Mutating a nanobody against a Mesorhizobium solute binding protein

The target is a transferrin-binding protein-like solute binding protein from an unclassified Mesorhizobium, possibly a single domain of it.

Target sequence: MTATVDGKPWAASFAQGTTLDVGGKPVLNLSGTQQGSPTMTFNAMLALKKPGDYVGAYQFGGGFPGNAGNFNILDSGAMVGHVRFKTGEVVIDKYDAATNTVSGHFSASGKDDDGKESVVKDGAFSGILVGPQ

Starting nanobody, numbered sequentially along the chain: QVQLVESGGGLVQPGGSLRLSCAASGITFVIHQMGWYRQAPGKQRELVARSFNADNKNYADSVKGRFTISRDNDKSTVYLQMNSLKPEDTAVYYCNIFIFDIEDPDFEDSWGQGTQVTVSS

The two are predicted to dock like this:
């Protein structure tokens, strides 16, 4: 999972898809974490039409049960950056049933806690394993 | 607000076992990722084990085959079973969970205060 975050390259050290039920709604959490100092994590909670139906476009900016996402920056366990996405989307282009993986792309923008605009561009993921919580 | 309480640390001989627990308290959220980190004196905090779901767990190479992460969603508790402990496992162990707040849709991370594990040679 890779992206450009505010003009800087970001690459996850690991990435994961988790299926769960939130208030009776099937959802997929996609998460990617770049380990380091700081640690930087992309998170998305995607509302599925039905369990196992991953392929599609998921636009940010709807309330629950809509899609939500953020980008977090942690330094030694302290949150030093937090961007809640207001616009953008995750597109799941492919589901491979033999490997139980998803691939696609994403972009997003929102404001940090200081009201400063932050932009995630050129998001891409390939072969992300999905599974129940 | 979410509070994490680690327990199960202590002093153990090499080859011994400990089970760490991390209980999350608070309401209106869903636990979706959980992990254990450790920090030895003078070193950076490092990942020990992380669980995303039942089929996807990650371990540091130094603990593979000895440590097992698990969860009990009904008790909002994550566990780390530590077997075949070595002096190099001596550290403060921290629980970390990521939650999704249903009422104000956003992701939050939370850290415990840490529990000391000491493996005496």
């Amino acid at each position: 999972m890779t992206a450009t975050v505010d003009g800087k390259p970001w690459a996850a050290s690991f990435a994961q898809g988790t299926t769960l039920d939130v208030g009776g709604k099937p959802v997929l959490n996609l998460s990617g974490t770049q380990q380091g100092s700081p640690t930087m994590t992309f998170n998305a909670m995607l509302a599925l039409k039905k369990p196992g139906d991953y392929v599609g476009a998921y636009q940010f900016g709807g309330g629950f049960p809509g899609n939500a996402g953020n980008f977090n920056i942690l330094d030694s366990g302290a949150m030093v950056g937090h961007v809640r996405f207001k616009t953008g989307e995750v597109v799941i282009d492919k589901y491979d049933a033999a490997t139980n993986t998803v691939s696609g792309h994403f972009s997003a923008s929102g404001k940090d806690d200081d009201g400063k605009e932050s932009v995630v561009k050129d998001g891409a993921f390939s072969g992300i394993l999905v599974g129940p919580q | 607000q979410v509070q994490l309480v680690e327990s199960g640390g202590g002093l153990v001989q090499p080859g011994g076992s400990l089970r760490l627990s991390c209980a999350a308290s608070g309401i209106t959220f869903v636990i979706h990722q959980m992990g254990w980190y450790r920090q030895a004196p003078g070193k950076q905090r490092e990942l020990v084990a992380r669980s995303f779901n039942a089929d996807n767990k990650n371990y540091a190479d130094s603990v593979k085959g000895r440590f097992t992460i698990s969860r009990d969603n009904d008790k909002s508790t994550v566990y780390l079973q530590m077997n075949s402990l070595k002096p190099e496992d001596t550290a403060v162990y921290y629980c970390n969970i990521f939650i999704f707040d249903i009422e104000d849709p956003d992701f939050e991370d939370s850290w415990g205060q840490g529990t000391q594990v000491t493996v005496s040679s």

All structures and outcomes here come from computational prediction rather than measurement, and real binding may differ.

The first candidate changes V to Q at position 30 in CDR1 and D to R at position 106 in CDR3. It scores below its parent, the starting design. In the parent, V30 rests against target V22, while D106 hydrogen bonds to target N70 and H82 and lies against R84. The candidate has no reliable pose. An arginine beside target R84 could be repelled, but either mutation may be responsible.

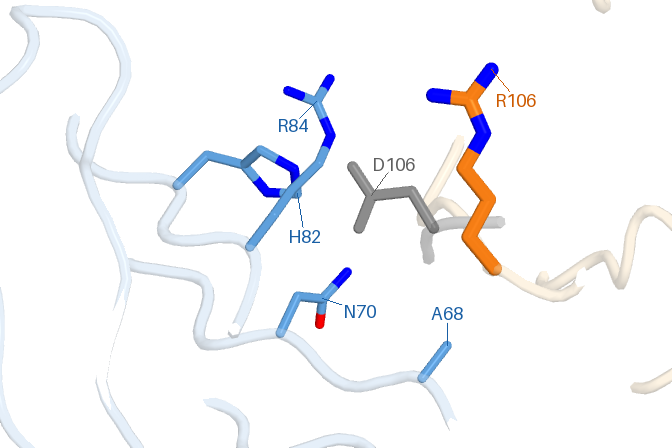
D to R at position 106 near target N70, H82 and R84, with the old side chain gray, the new one orange and target residues blue. These views use one predicted model apiece and draw its polar contacts as dashes; the text counts only contacts that most of the models share.

Changing V to L at position 30 together with F to L at position 100 in CDR3 also scores below the parent. F100 normally covers target M45 and A68, and leucine offers less flat surface for that job. The model cannot place this candidate confidently, so the two effects remain unresolved.

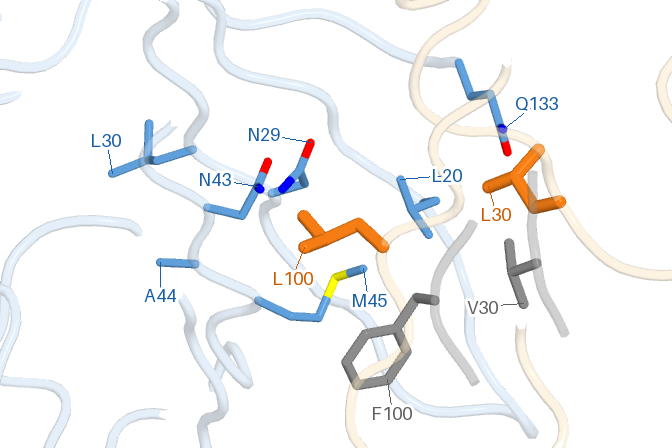
F to L at position 100 and V to L at position 30, laid onto the parent's pose near target L20, N29, N43 and M45.

With N to W at position 53 in CDR2, the candidate scores below the parent. N53 sits against P132 and Q133 at the end of the target chain. Tryptophan may be too bulky there, though no dependable pose is available to show it.

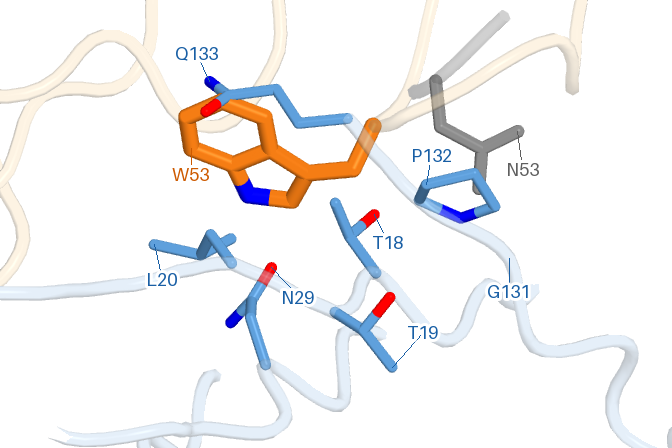
N to W at position 53, laid onto the parent's pose near target T18, L20, P132 and Q133.

P to G at position 105 in CDR3 scores above the parent. Proline lies against target F64 and makes a backbone hydrogen bond to R84, whereas glycine only grazes A68 and R84. The pose shifts: binder V30 reaches target L20, H32 hydrogen bonds to target N43, and F52 moves from target Q16 to T33. Binder H32 and R50 give up their packing on target N29 and F14, respectively. Glycine's flexibility may let the whole nanobody settle differently. This candidate becomes the parent.

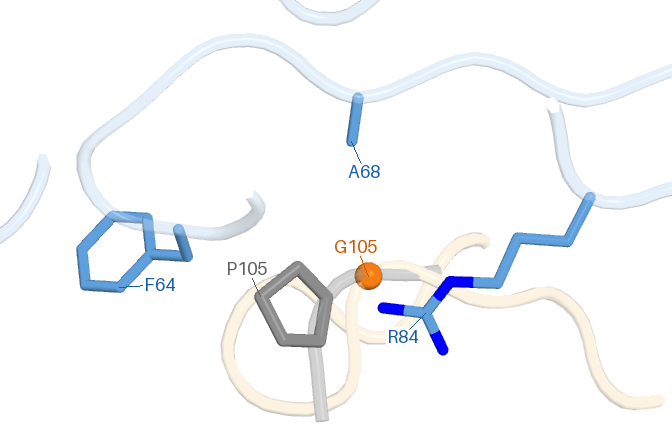
P to G at position 105 near target F64, A68 and R84.

Next come Q to I at position 33 in CDR1 and E to K at position 108 in CDR3, and the pair scores far above the parent. Position 33 only brushes target L74 before and after, and K108 just reaches target M79 where glutamate had no steady contact. Elsewhere, binder F98 trades target M79 for G77 and A78, and F100 gains target N43. Binder F52 loses target T39, and D106 loses its bond to target N70. These contacts do not readily explain so large a gain, and neither mutation can be credited alone. Both are carried forward.

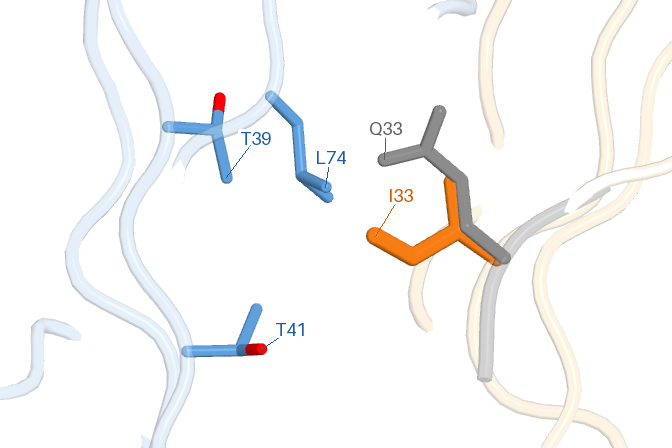
Q to I at position 33 near target T39, T41 and L74.

A candidate with N to D at position 58 in CDR2 scores above the parent. Aspartate keeps the hydrogen bond to target Q35 and also packs against it. Binder R50 gains hydrogen bonds to target T39 and the backbone of G36, and F98 regains target M79. The negative charge may help hold R50 in position. D58 joins the parent.

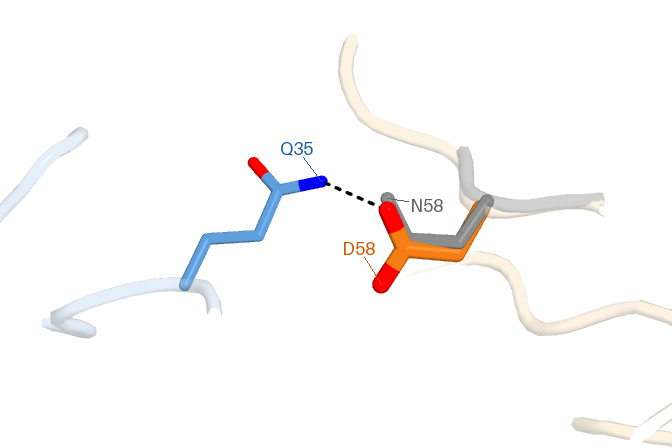
N to D at position 58 beside target Q35.

Combining N to W at position 56 with K to Q at position 57, both in CDR2, scores far below the parent. Locally little changes: position 56 still meets target F14, and 57 still skims Q35. In CDR1, however, T28 loses target V22 and V30 loses target T18 and N29, despite added CDR3 packing on target N70 and N72. The pair may disturb how CDR1 sits.

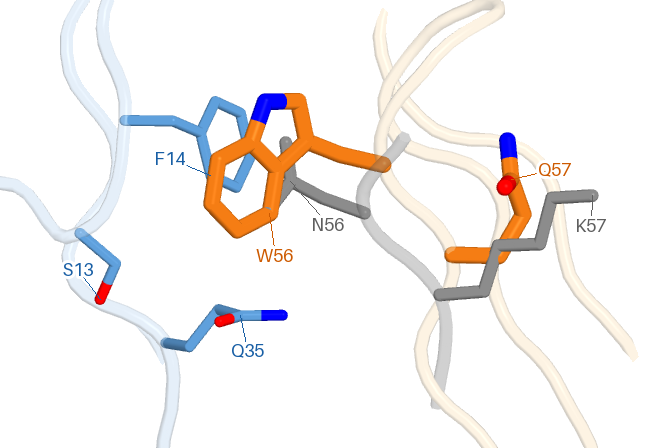
N to W at position 56 and K to Q at position 57 near target S13, F14 and Q35.

For F to N at position 52 in CDR2, the candidate scores far below the parent. The phenylalanine spans target F14, T33 and Q35. Asparagine keeps F14 and hydrogen bonds to target Q16, but leaves the other two. The pose shifts and the same CDR1 contacts disappear. A new hydrogen bond apparently cannot replace the broad aromatic surface.

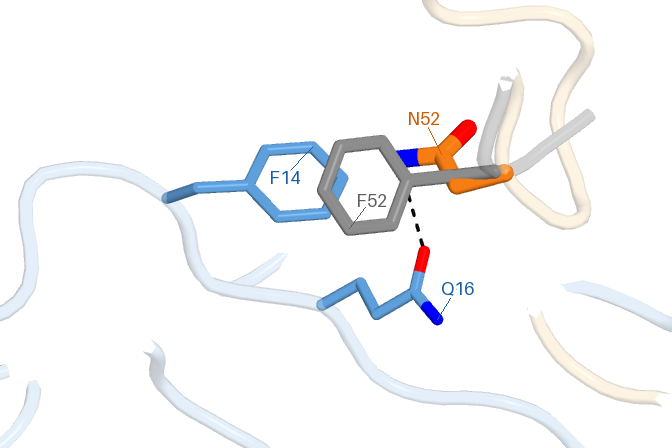
F to N at position 52 near target F14 and Q16, with the old binder laid onto the new pose.

D to T at position 58 scores far below the parent. Threonine makes no steady target contact, so the bond to target Q35 is gone. Binder R50 also loses its bond to target G36, and I102 leaves target M45. Threonine's hydroxyl probably falls short of a partner that both asparagine and aspartate reach.

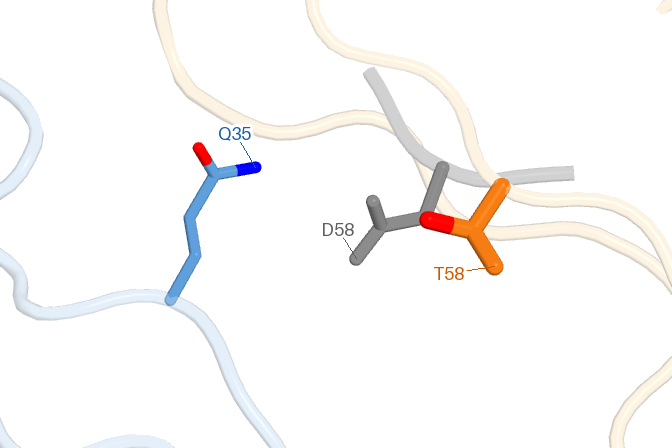
D to T at position 58 beside target Q35.

Another candidate carries D to L at position 106 and F to W at position 107, both in CDR3. It scores far below the parent. In this parent, D106 hydrogen bonds to target N70 and H82 and forms a salt bridge with R84, while leucine merely rests on R84. W107 keeps target N43 but exchanges N72 and L74 for N70. The lost polar bonds are a plausible cause, though tryptophan may contribute.

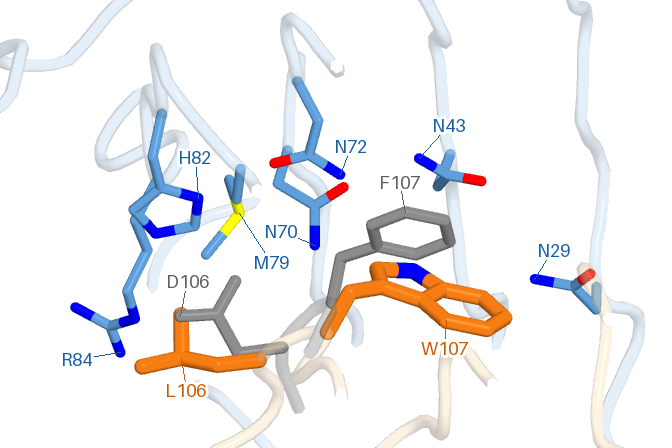
D to L at position 106 and F to W at position 107 near target N43, N70, N72, H82 and R84.

With N to I at position 53 and G to I at position 105, the candidate scores far below the parent. N53 now donates or accepts a hydrogen bond with target Q16, which an isoleucine side chain cannot do. I105 packs against target F64, as proline once did, and binder A54 gains target F14 and Q16, but T28 and V30 lose contacts. The missing bond, a stiffer CDR3, or both could account for the drop.

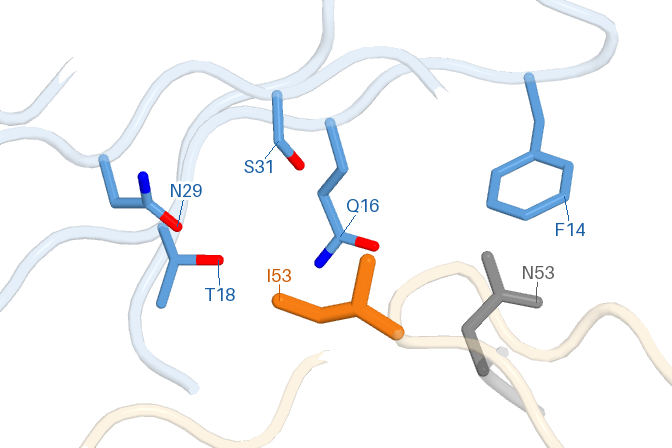
N to I at position 53 near target F14, Q16, T18, N29 and S31.

On its own, D to T at position 106 scores below the parent. Threonine makes only glancing contact with target N70 and R84, giving up the hydrogen bonds and salt bridge. Binder G105 picks up a backbone bond to target N70, which may offset part of the loss. This single mutation suggests that the pocket prefers a carboxylate to a neutral hydroxyl.

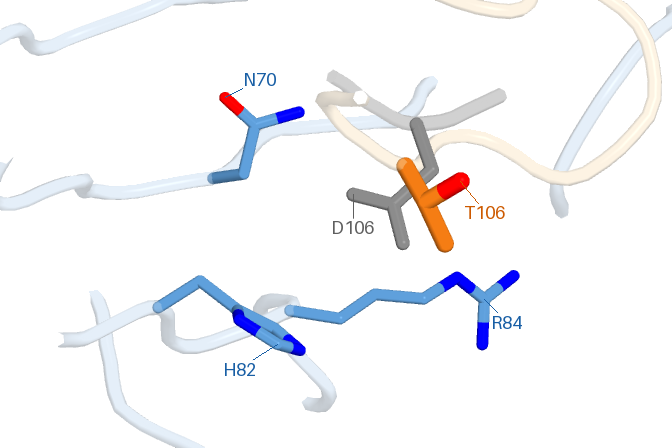
D to T at position 106 near target N70, H82 and R84.

F to M at position 98 in CDR3 scores far below the parent. The ring sits against target L74, G77, A78 and M79. Methionine leaves this patch and only grazes target N70, H82 and R84 in a shifted pose, with binder V30 and R50 also losing contacts. Hydrophobicity alone seems insufficient here, and the rigid ring probably helps fix the orientation.

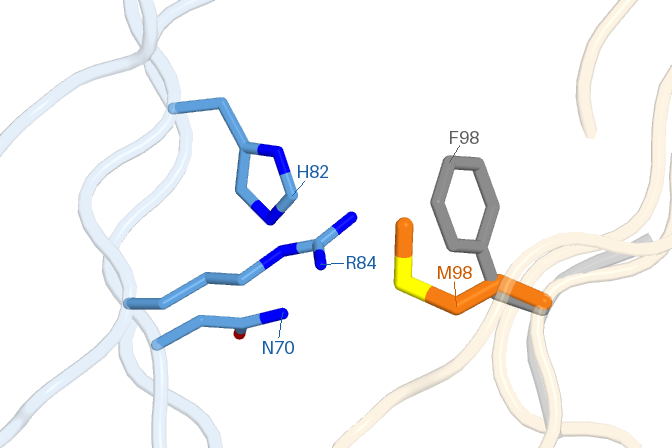
F to M at position 98 near target N70, H82 and R84, with the old binder laid onto the new pose.

Changing D to S at position 58 scores far below the parent. Like threonine, serine has no lasting target contact, and binder R50 again loses its bond to target G36. Because serine is unbranched, short reach and missing charge are likelier explanations than crowding.

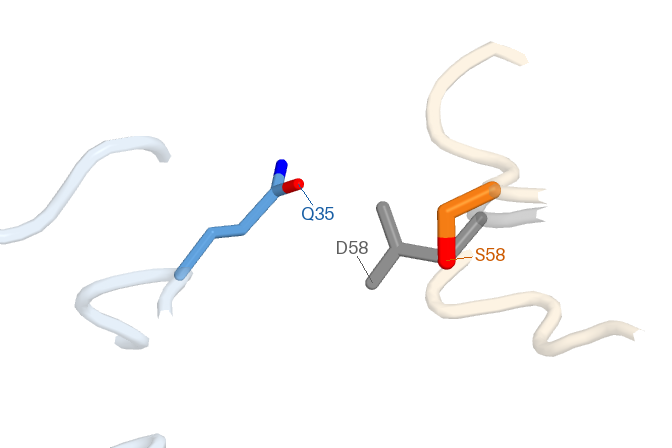
D to S at position 58 beside target Q35.

A candidate with F to P at position 107 scores below the parent. Proline keeps target N72 and adds N70, M79 and H82, but abandons N43 and L74. Binder D104 loses its backbone bond to target R84, and H32 loses its bond to target N29. Proline may reshape the loop at a cost that its new packing does not repay.

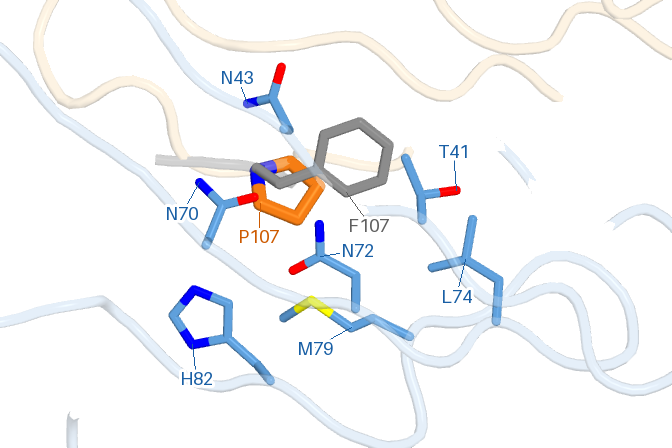
F to P at position 107 near target N43, N70, N72, L74, M79 and H82.

The best design is the parent formed by adding N to D at position 58 to three earlier mutations: P to G at 105, Q to I at 33 and E to K at 108. It scores far above the starting design, and its predicted interface is confident.

Final sequence: QVQLVESGGGLVQPGGSLRLSCAASGITFVIHIMGWYRQAPGKQRELVARSFNADNKDYADSVKGRFTISRDNDKSTVYLQMNSLKPEDTAVYYCNIFIFDIEDGDFKDSWGQGTQVTVSS

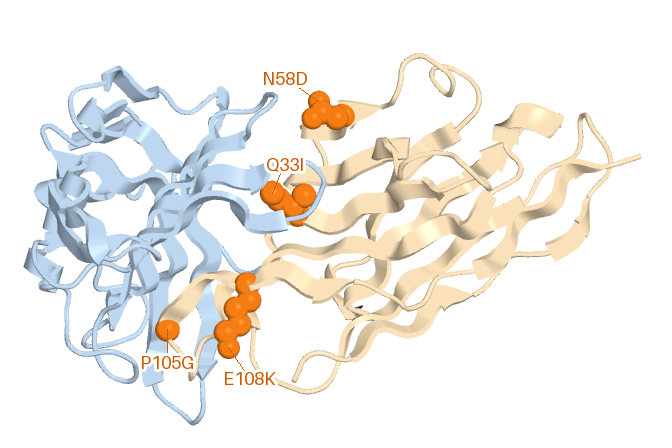
The final complex, with the target pale blue, the binder pale orange and side chains that differ from the start as orange spheres.

Against this target, the predictions favor phenylalanine at three binder positions: 52 over target F14, T33 and Q35; 98 against target L74 and G77 to M79; and 107 against target N43, N72 and L74. They favor aspartate at 58, facing target Q35, and at 106, among target N70, H82 and R84. Glycine is preferred at 105, and I33 and K108 are supported as a pair.

The modelled interface also uses binder V30, F100 and I102 for packing, and H32, R50 and N53 for hydrogen bonds, although their individual contributions are less well tested. The predictions disfavor short hydroxyl side chains in place of either aspartate, asparagine at 52, methionine at 98, proline at 105 or 107, and tryptophan at 53 in the starting design. They give no support to adding local contacts at the expense of CDR1's hold on target T18, V22 and N29.